The starting design is a 92-residue minibinder against the fructose-specific EIIA component of the phosphotransferase system (PTS) from Halobacteria.

Target sequence: MDVTDISTITPLELISLEEPPATKEGAIEFLLDLAVDAGRVDDRDAALDALLEREGEATTGVGFGIGIPHAKTDAVSKPTVAFARSAEGIDFDAMDDKPAKLLFMILVPAAGGEDHLQILSALSRSLMHEDVREKLLEAESKQTVQDVLAEVVE

Starting design: LSEEERLRFFAWAGKLARSYPDPRERVEALNEFGLFAPSPERRPGESDRAYDLRAARERRDDPGTAPESKRHYDASIAGLTAAYDEIERLEQ

In silico complex, binder last:
């Protein structure tokens, strides 16, 4: 299973350009609810617990204005990635002290092996490129976001 | 990536990789998050453990690897060793 093509596992209904709540937990709930509303999550409370437990073990604030909350959970049956963007920035406790403005949530089935790490690695490496981050920050439509993700491979 | 950006990414990635309670996740994370150099070809009959450790050592020892990156790879080698030791105990 090739989970590194992020655009194919991040459909338009999982992309939001609306400002999420300004707290880490609120932003994680906002991202999760995109997936819940899209019918990807069978048990919201279990998925939320998994995301917050993972976040409590080590921050998913990459730095560079990026946060990537993630978890393995039986609440999803297939790899699910959601995107949100904050103009104000959200404190994800990043080592560079920059607030997160680009947010990606990754949920994968518990039985999916290490798919979440492959997705996380591919995404974080792509986002290290400043032009990719700028395109995502400046995107004016969900389709533009998905197009950027389709262009960024490796 | 600039050297500063690479070092910040390594700091975050290293901390995250070591936080996973499952040693199989730690192995995958250590391999996935530290790669900014090509992976060597796997040798015939080489185990996953032997390959992962050799790849990390070759990246550390590459003449173009900056001093801070060498420390990252040293930490990765130690982490991979510990995680593989744990996996082998669980599989016995």
């Amino acid at each position: 299973m090739d989970v590194t093509d992020i655009s194919t596992i991040t459909p338009l209904e999982l992309i939001s350009l609306e400002e999420p709540p300004a707290t880490k937990e609120g932003a994680i709930e906002f991202l999760l609810d995109l997936a819940v509303d899209a019918g990807r999550v069978d048990d919201r409370d279990a998925a939320l617990d998994a995301l917050l437990e993972r976040e409590g073990e080590a921050t998913t604030g990459v730095g560079f204005g990026i946060g990537i909350p993630h978890a393995k959970t039986d609440a999803v049956s297939k790899p699910t990635v959601a995107f949100a963007r904050s103009a104000e920035g959200i404190d994800f406790d990043a080592m560079d002290d920059k607030p997160a403005k680009l947010l990606f949530m990754i949920l994968v089935p518990a039985a999916g092996g290490e798919d979440h790490l492959q997705i996380l690695s591919a995404l974080s490496r792509s986002l290290m490129h400043e032009d990719v981050r700028e395109k995502l920050l400046e995107a004016e439509s969900k389709q533009t976001v998905q197009d950027v993700l389709a262009e960024v491979v490796e | 990536l600039s050297e500063e950006e690479r070092l910040r990414f390594f700091a975050w990635a290293g901390k995250l990789a070591r936080s996973y309670p499952d040693p199989r996740e730690r192995v995958e994370a250590l391999n996935e998050f530290g790669l900014f150099a090509p992976s060597p070809e796997r040798r015939p009959g080489e185990s996953d453990r032997a390959y992962d450790l050799r790849a990390a050592r070759e990246r550390r020892d590459d003449p173009g690897t900056a001093p801070e990156s060498k420390r990252h790879y040293d930490a990765s080698i130690a982490g991979l060793t510990a995680a593989y030791d744990e996996i082998e105990r669980l599989e016995q």

The binder presents its first two helices and the loop between them. Its first helix lies along the target's Val62, Phe64, Met95 and Met128, with binder Trp12 hydrogen-bonded to the backbone of target Thr59. Its second meets the target helix spanning His116 to Met128. Every structure and binding effect described here is computed, not measured. Each mutant is built on, and compared with, the best design so far, called the reference.

## Mutant 1: position 11

Valine in place of Ala11 is predicted to be harmless. Both side chains rest against target Met95, and the added bulk brings no new partner. Alanine stays.

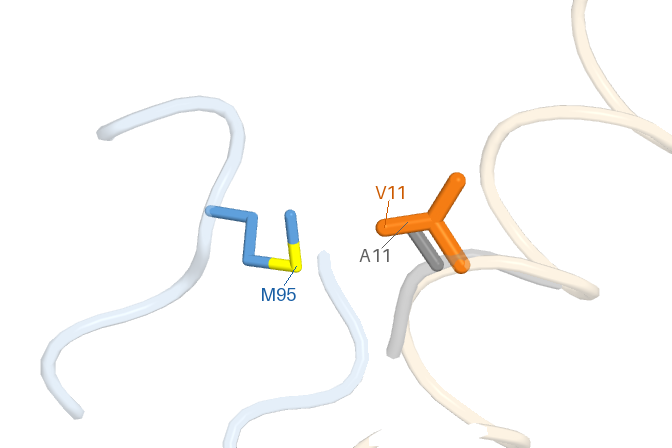
Valine in place of Ala11 beside target Met95, with the old side chain gray, the new one orange and the target blue. Each close-up shows one of several predicted models, with close polar atoms joined by dashes; the text goes by what most predictions agree on, which may be fewer bonds.

## Mutant 2: positions 15 and 25

With tryptophan in place of Lys15 and leucine in place of Glu25, predicted affinity falls. No reliable bound structure emerges. Lys15 has no stable target contact, but Glu25 hydrogen-bonds to target His116, which a leucine side chain cannot do. That loss may matter, though the tryptophan could also be responsible.

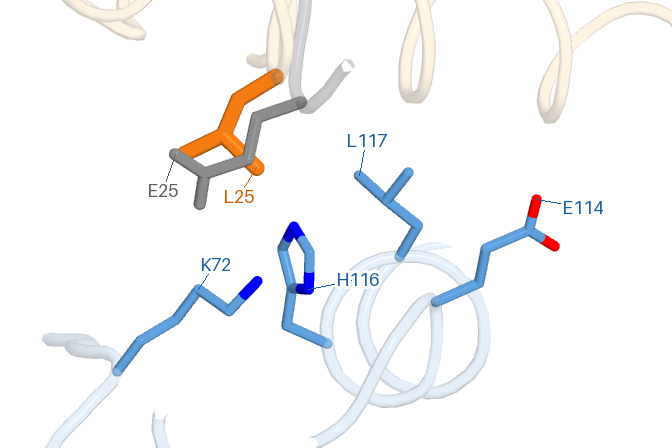
Leucine in place of Glu25, with target Lys72, Glu114, His116 and Leu117.

## Mutant 3: positions 8 and 16

Phenylalanine in place of Arg8, together with tyrosine in place of Leu16, is predicted to be harmful. In the reference, Arg8 lies against target Phe64 and Asp96, and Leu16 against target His70. The mutant's placement is uncertain, so lost charge and crowding by the rings remain only possible explanations.

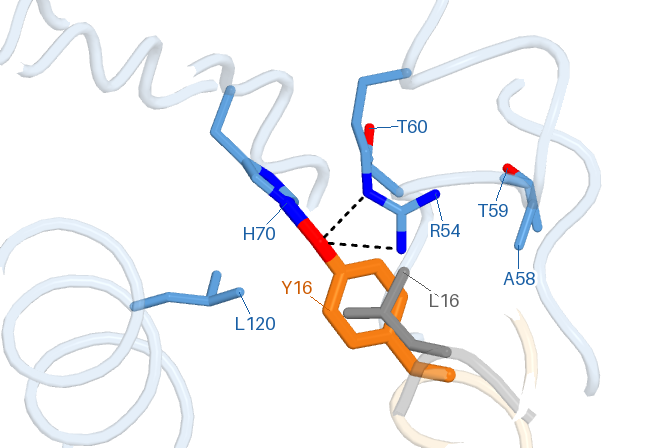
Tyrosine in place of Leu16, with target Arg54, Ala58, Thr59, Thr60, His70 and Leu120.

## Mutant 4: position 33

Lysine in place of Phe33 makes predicted affinity fall sharply. The ring sits against target Leu120 and Ser121, whereas the mutant has no convincing binding mode. A charged group is probably costly in this largely nonpolar spot.

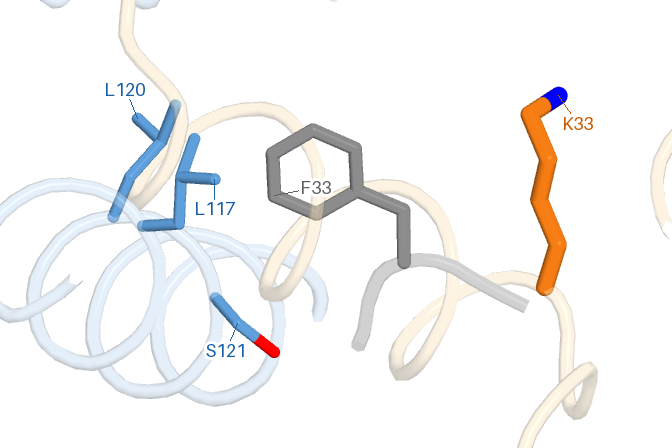
Lysine in place of Phe33, overlaid on the reference pose, with target Leu117, Leu120 and Ser121.

## Mutant 5: position 8

Predicted affinity holds steady with lysine in place of Arg8. Lysine keeps the positive charge but only grazes target Phe64 and Asp96, suggesting that close packing here contributes little. The reference keeps arginine.

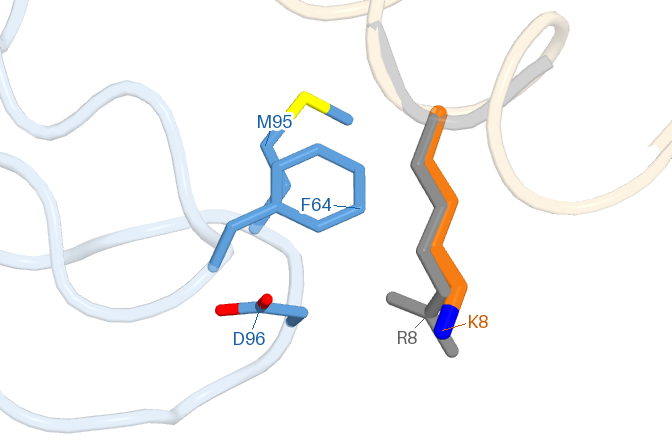
Lysine in place of Arg8, with target Phe64, Met95 and Asp96.

## Mutant 6: position 32

With methionine in place of Glu32, predicted affinity rises sharply. Glutamate touches target Gln118 and takes part in hydrogen bonds with target Ser121 and Arg125. Methionine simply packs against Ser121.

The surroundings adjust too. Binder Arg24, Leu35 and Phe36 gain contacts with target Glu114, Ser121 and Arg125, respectively, while binder Arg8, Leu16 and Ala29 ease away from target Phe64, His70 and Leu117. Burying a carboxylate means stripping away its water, and the old hydrogen bonds may not repay that cost. A flexible, nonpolar side chain plausibly settles against the target helix more easily. This mutant becomes the reference.

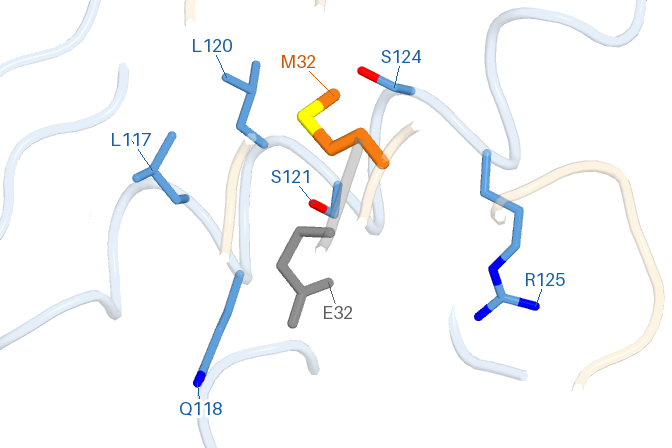
Methionine in place of Glu32, with target Leu117, Gln118, Leu120, Ser121, Ser124 and Arg125.

## Mutant 7: position 10

Leucine in place of Phe10 is predicted to be harmful. Neither residue has a lasting target contact, and binder Phe9 and Met32 even gain contacts with target Phe64 and Leu120. The contacts do not explain the result; the ring may support the binder's own fold.

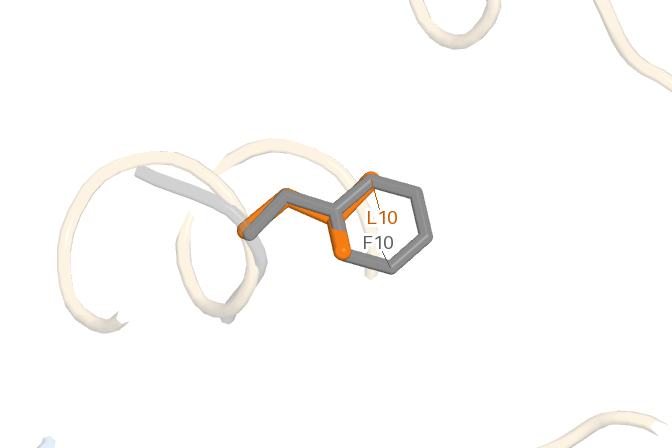
Leucine in place of Phe10, with no target residue near enough to show.

## Mutant 8: position 29

Leucine in place of Ala29 leaves predicted affinity essentially unchanged. It fills out alanine's slight contact with target Leu117, and binder Leu16 returns to target His70. The extra packing brings no clear benefit, so alanine stays.

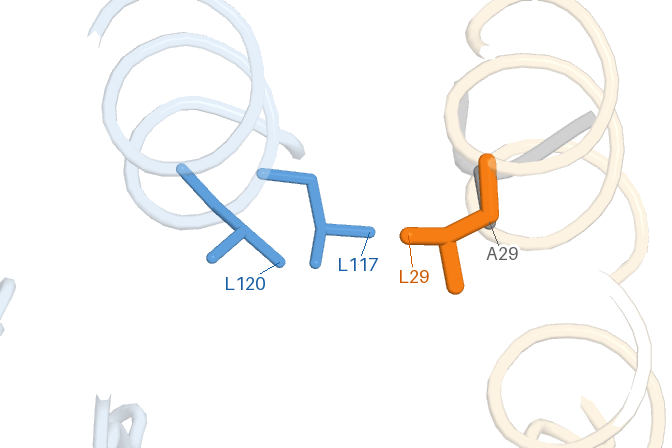
Leucine in place of Ala29, with target Leu117 and Leu120.

## Mutant 9: positions 5 and 28

Arginine in place of Glu5 and aspartate in place of Glu28 are together predicted to be very harmful. Glu5 lies on target Phe64, and Glu28 on target Glu114 and Leu117. The mutant cannot be placed with confidence. One mutation reverses a charge and the other shortens a packing side chain, and either could be the cause.

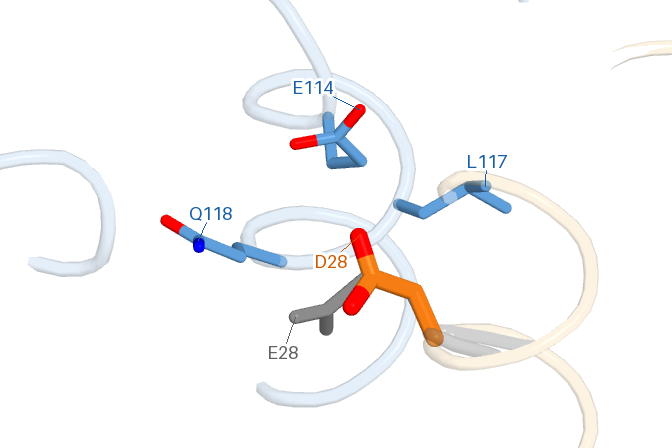
Aspartate in place of Glu28, overlaid on the reference pose, with target Glu114, Leu117 and Gln118.

## Mutant 10: position 9

Predicted affinity falls steeply with glutamate in place of Phe9. The ring covers target Val62, Ser124 and Met128, a mostly hydrophobic patch with no positive charge to pair with a carboxylate. That mismatch probably explains why no dependable complex is modelled.

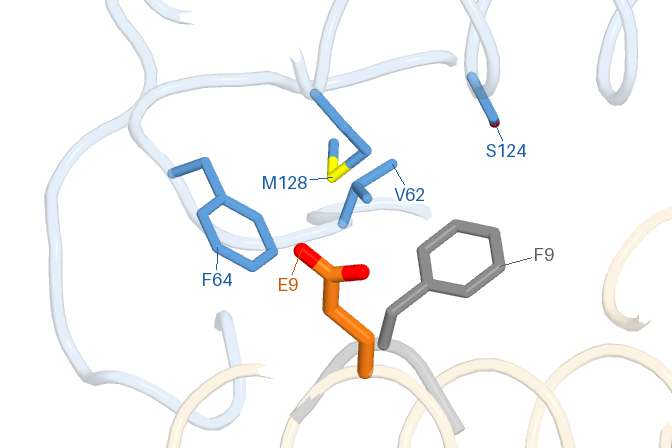
Glutamate in place of Phe9, overlaid on the reference pose, with target Val62, Phe64, Ser124 and Met128.

## Mutant 11: position 11

Glycine in place of Ala11 is predicted to be harmless. Losing the methyl group leaves only a faint contact with target Met95. Since valine is also neutral here, this contact appears to matter little. Alanine is retained.

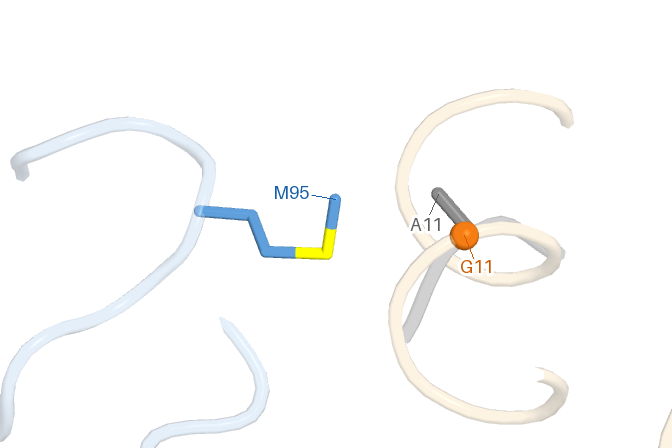
Glycine in place of Ala11, beside target Met95.

## Mutant 12: positions 5 and 9

With aspartate in place of Glu5 and isoleucine in place of Phe9, predicted affinity falls a long way. The binding mode becomes uncertain. Both mutations preserve chemical character but shorten the reach, toward target Phe64 at position 5 and toward target Val62, Ser124 and Met128 at position 9. Shape may therefore matter, although the two effects cannot be separated.

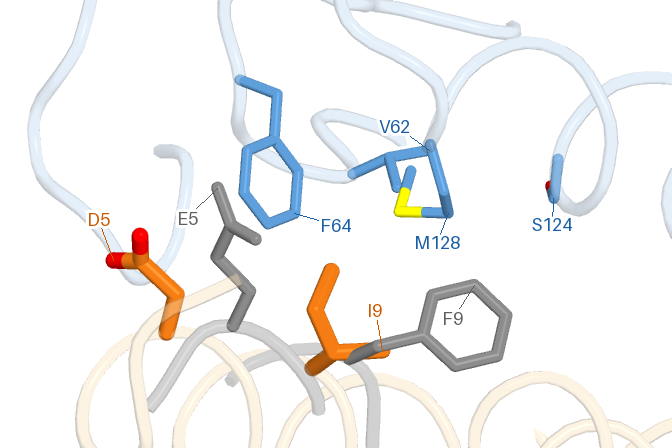
Aspartate in place of Glu5 and isoleucine in place of Phe9, with target Val62, Phe64, Ser124 and Met128.

## Mutant 13: positions 1 and 15

Methionine in place of Leu1, combined with arginine in place of Lys15, is predicted to be helpful. Methionine keeps leucine's contact with target Met128 and also reaches target Phe64. Arginine lies against target Met95, whereas lysine only brushes target Ala58.

Binder Phe9 and Met32 gain contacts with target Phe64 and Leu120. Binder Leu35 shifts from target Ser121 to Ser124, and binder Phe36 leaves target Arg125. The longer side chains may cover more nonpolar surface, but neither can take sole credit. Both enter the reference.

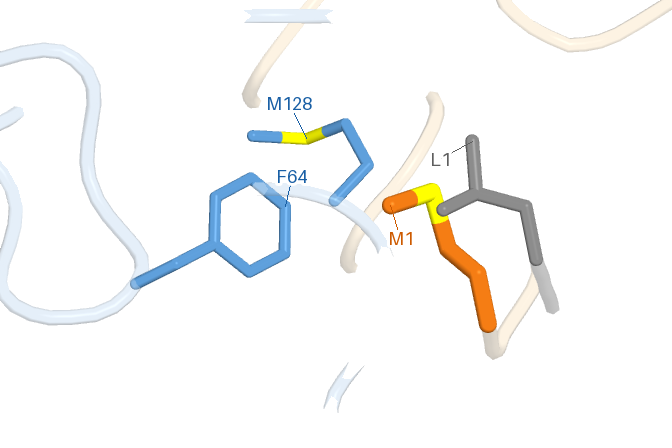
Methionine in place of Leu1, with target Phe64 and Met128.

## Mutant 14: positions 20 and 29

Aspartate in place of Tyr20, with tyrosine in place of Ala29, sends predicted affinity sharply down. No trustworthy complex results. Tyr20 packs against target Arg54 and Leu117 and hydrogen-bonds to target His70, a span aspartate is unlikely to cover. Position 29 accepts leucine, but a tyrosine might crowd target Leu117, so either mutation may contribute.

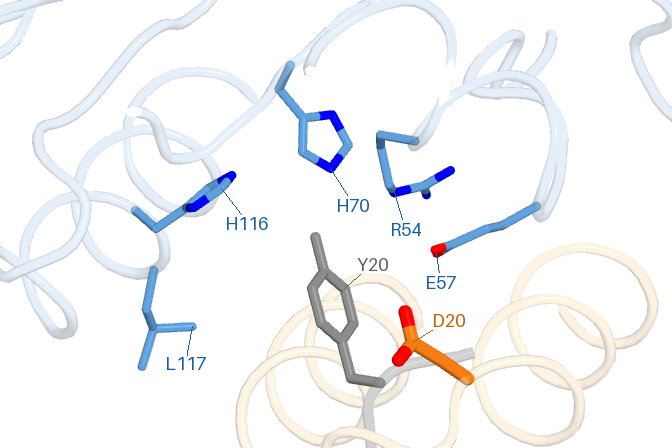
Aspartate in place of Tyr20, with target Arg54, Glu57, His70, His116 and Leu117.

## Mutant 15: positions 25 and 28

Histidine in place of Glu25 and threonine in place of Glu28 are jointly predicted to be very harmful. Both glutamates flank target Leu117, with Glu25 bonded to target His116 and Glu28 touching target Glu114. The mutant's position is unresolved. As in mutants 2 and 9, losing these long acidic side chains may hurt, but neither is changed alone.

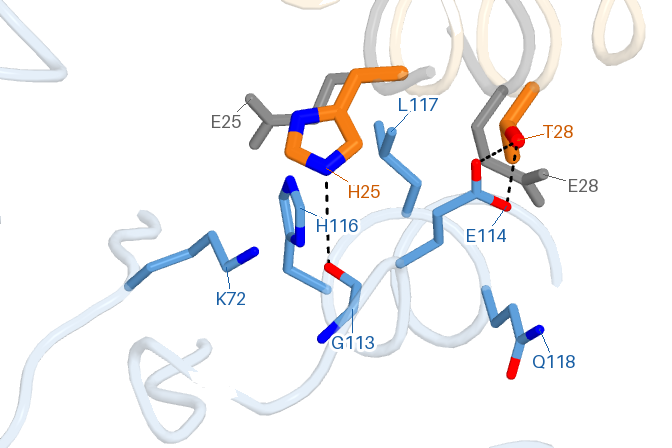
Histidine in place of Glu25 and threonine in place of Glu28, with target Lys72, Gly113, Glu114, His116, Leu117 and Gln118.

## Mutant 16: positions 1 and 5

With tyrosine in place of Met1 and alanine in place of Glu5, predicted affinity falls markedly. Tyrosine keeps the contact with target Met128 and adds hydrogen bonds to target His129 and the backbone of target Arg125, but leaves target Phe64. Alanine still touches Phe64. Thinner coverage of that ring may outweigh the new bonds, though the contacts do not settle the cause.

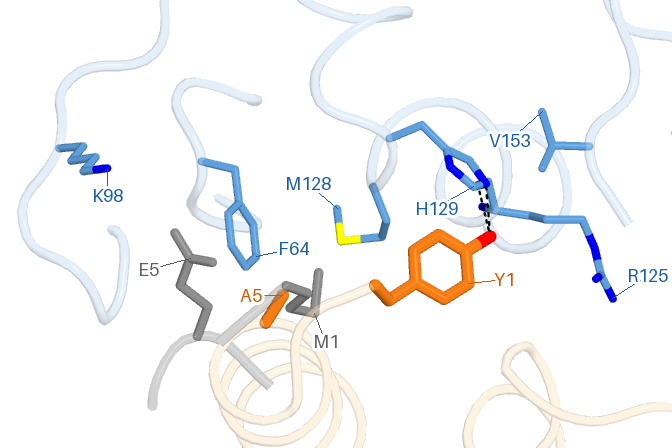
Tyrosine in place of Met1 and alanine in place of Glu5, with target Phe64, Lys98, Arg125, Met128, His129 and Val153.

## What the target asks of a binder

The best design is mutant 13, which carries Met1, Arg15 and Met32. Its interface is modelled with confidence, and its predicted affinity is far above that of the starting design.

Final design: MSEEERLRFFAWAGRLARSYPDPRERVEALNMFGLFAPSPERRPGESDRAYDLRAARERRDDPGTAPESKRHYDASIAGLTAAYDEIERLEQ

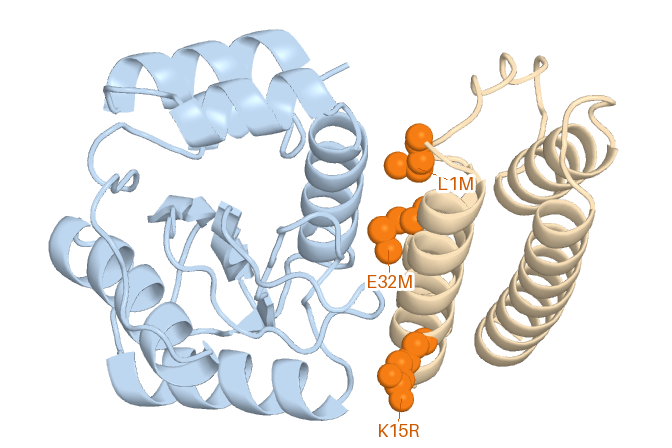
The final complex, with the target pale blue, the binder pale orange and the side chains that differ from the start as orange spheres.

The predictions favor nonpolar side chains on two target surfaces. Over target Val62, Phe64 and Met128, they favor binder Phe9, accompanied by Met1, which is supported only in combination with Arg15. Along target Leu120 and Ser121, they favor methionine at binder position 32, the clearest single gain. Binder Phe33 and Phe10 are also worth keeping, although neither is a steady contact in the final model.

Around these surfaces, binder Trp12, Ser19, Tyr20 and Glu25 hydrogen-bond to target Thr59, Arg54, His70 and His116, respectively. Trp12 and Ser19 are untested, and the case for keeping Tyr20, Glu25, Glu5 and Glu28 rests on double mutants. Binder position 11 tolerates small residues, position 8 lysine and position 29 leucine.

The predictions argue most directly against glutamate at binder positions 9 and 32 and lysine at 33. On this target, they favor well-fitted nonpolar packing at those sites, and added contacts or hydrogen bonds alone do not ensure a predicted gain.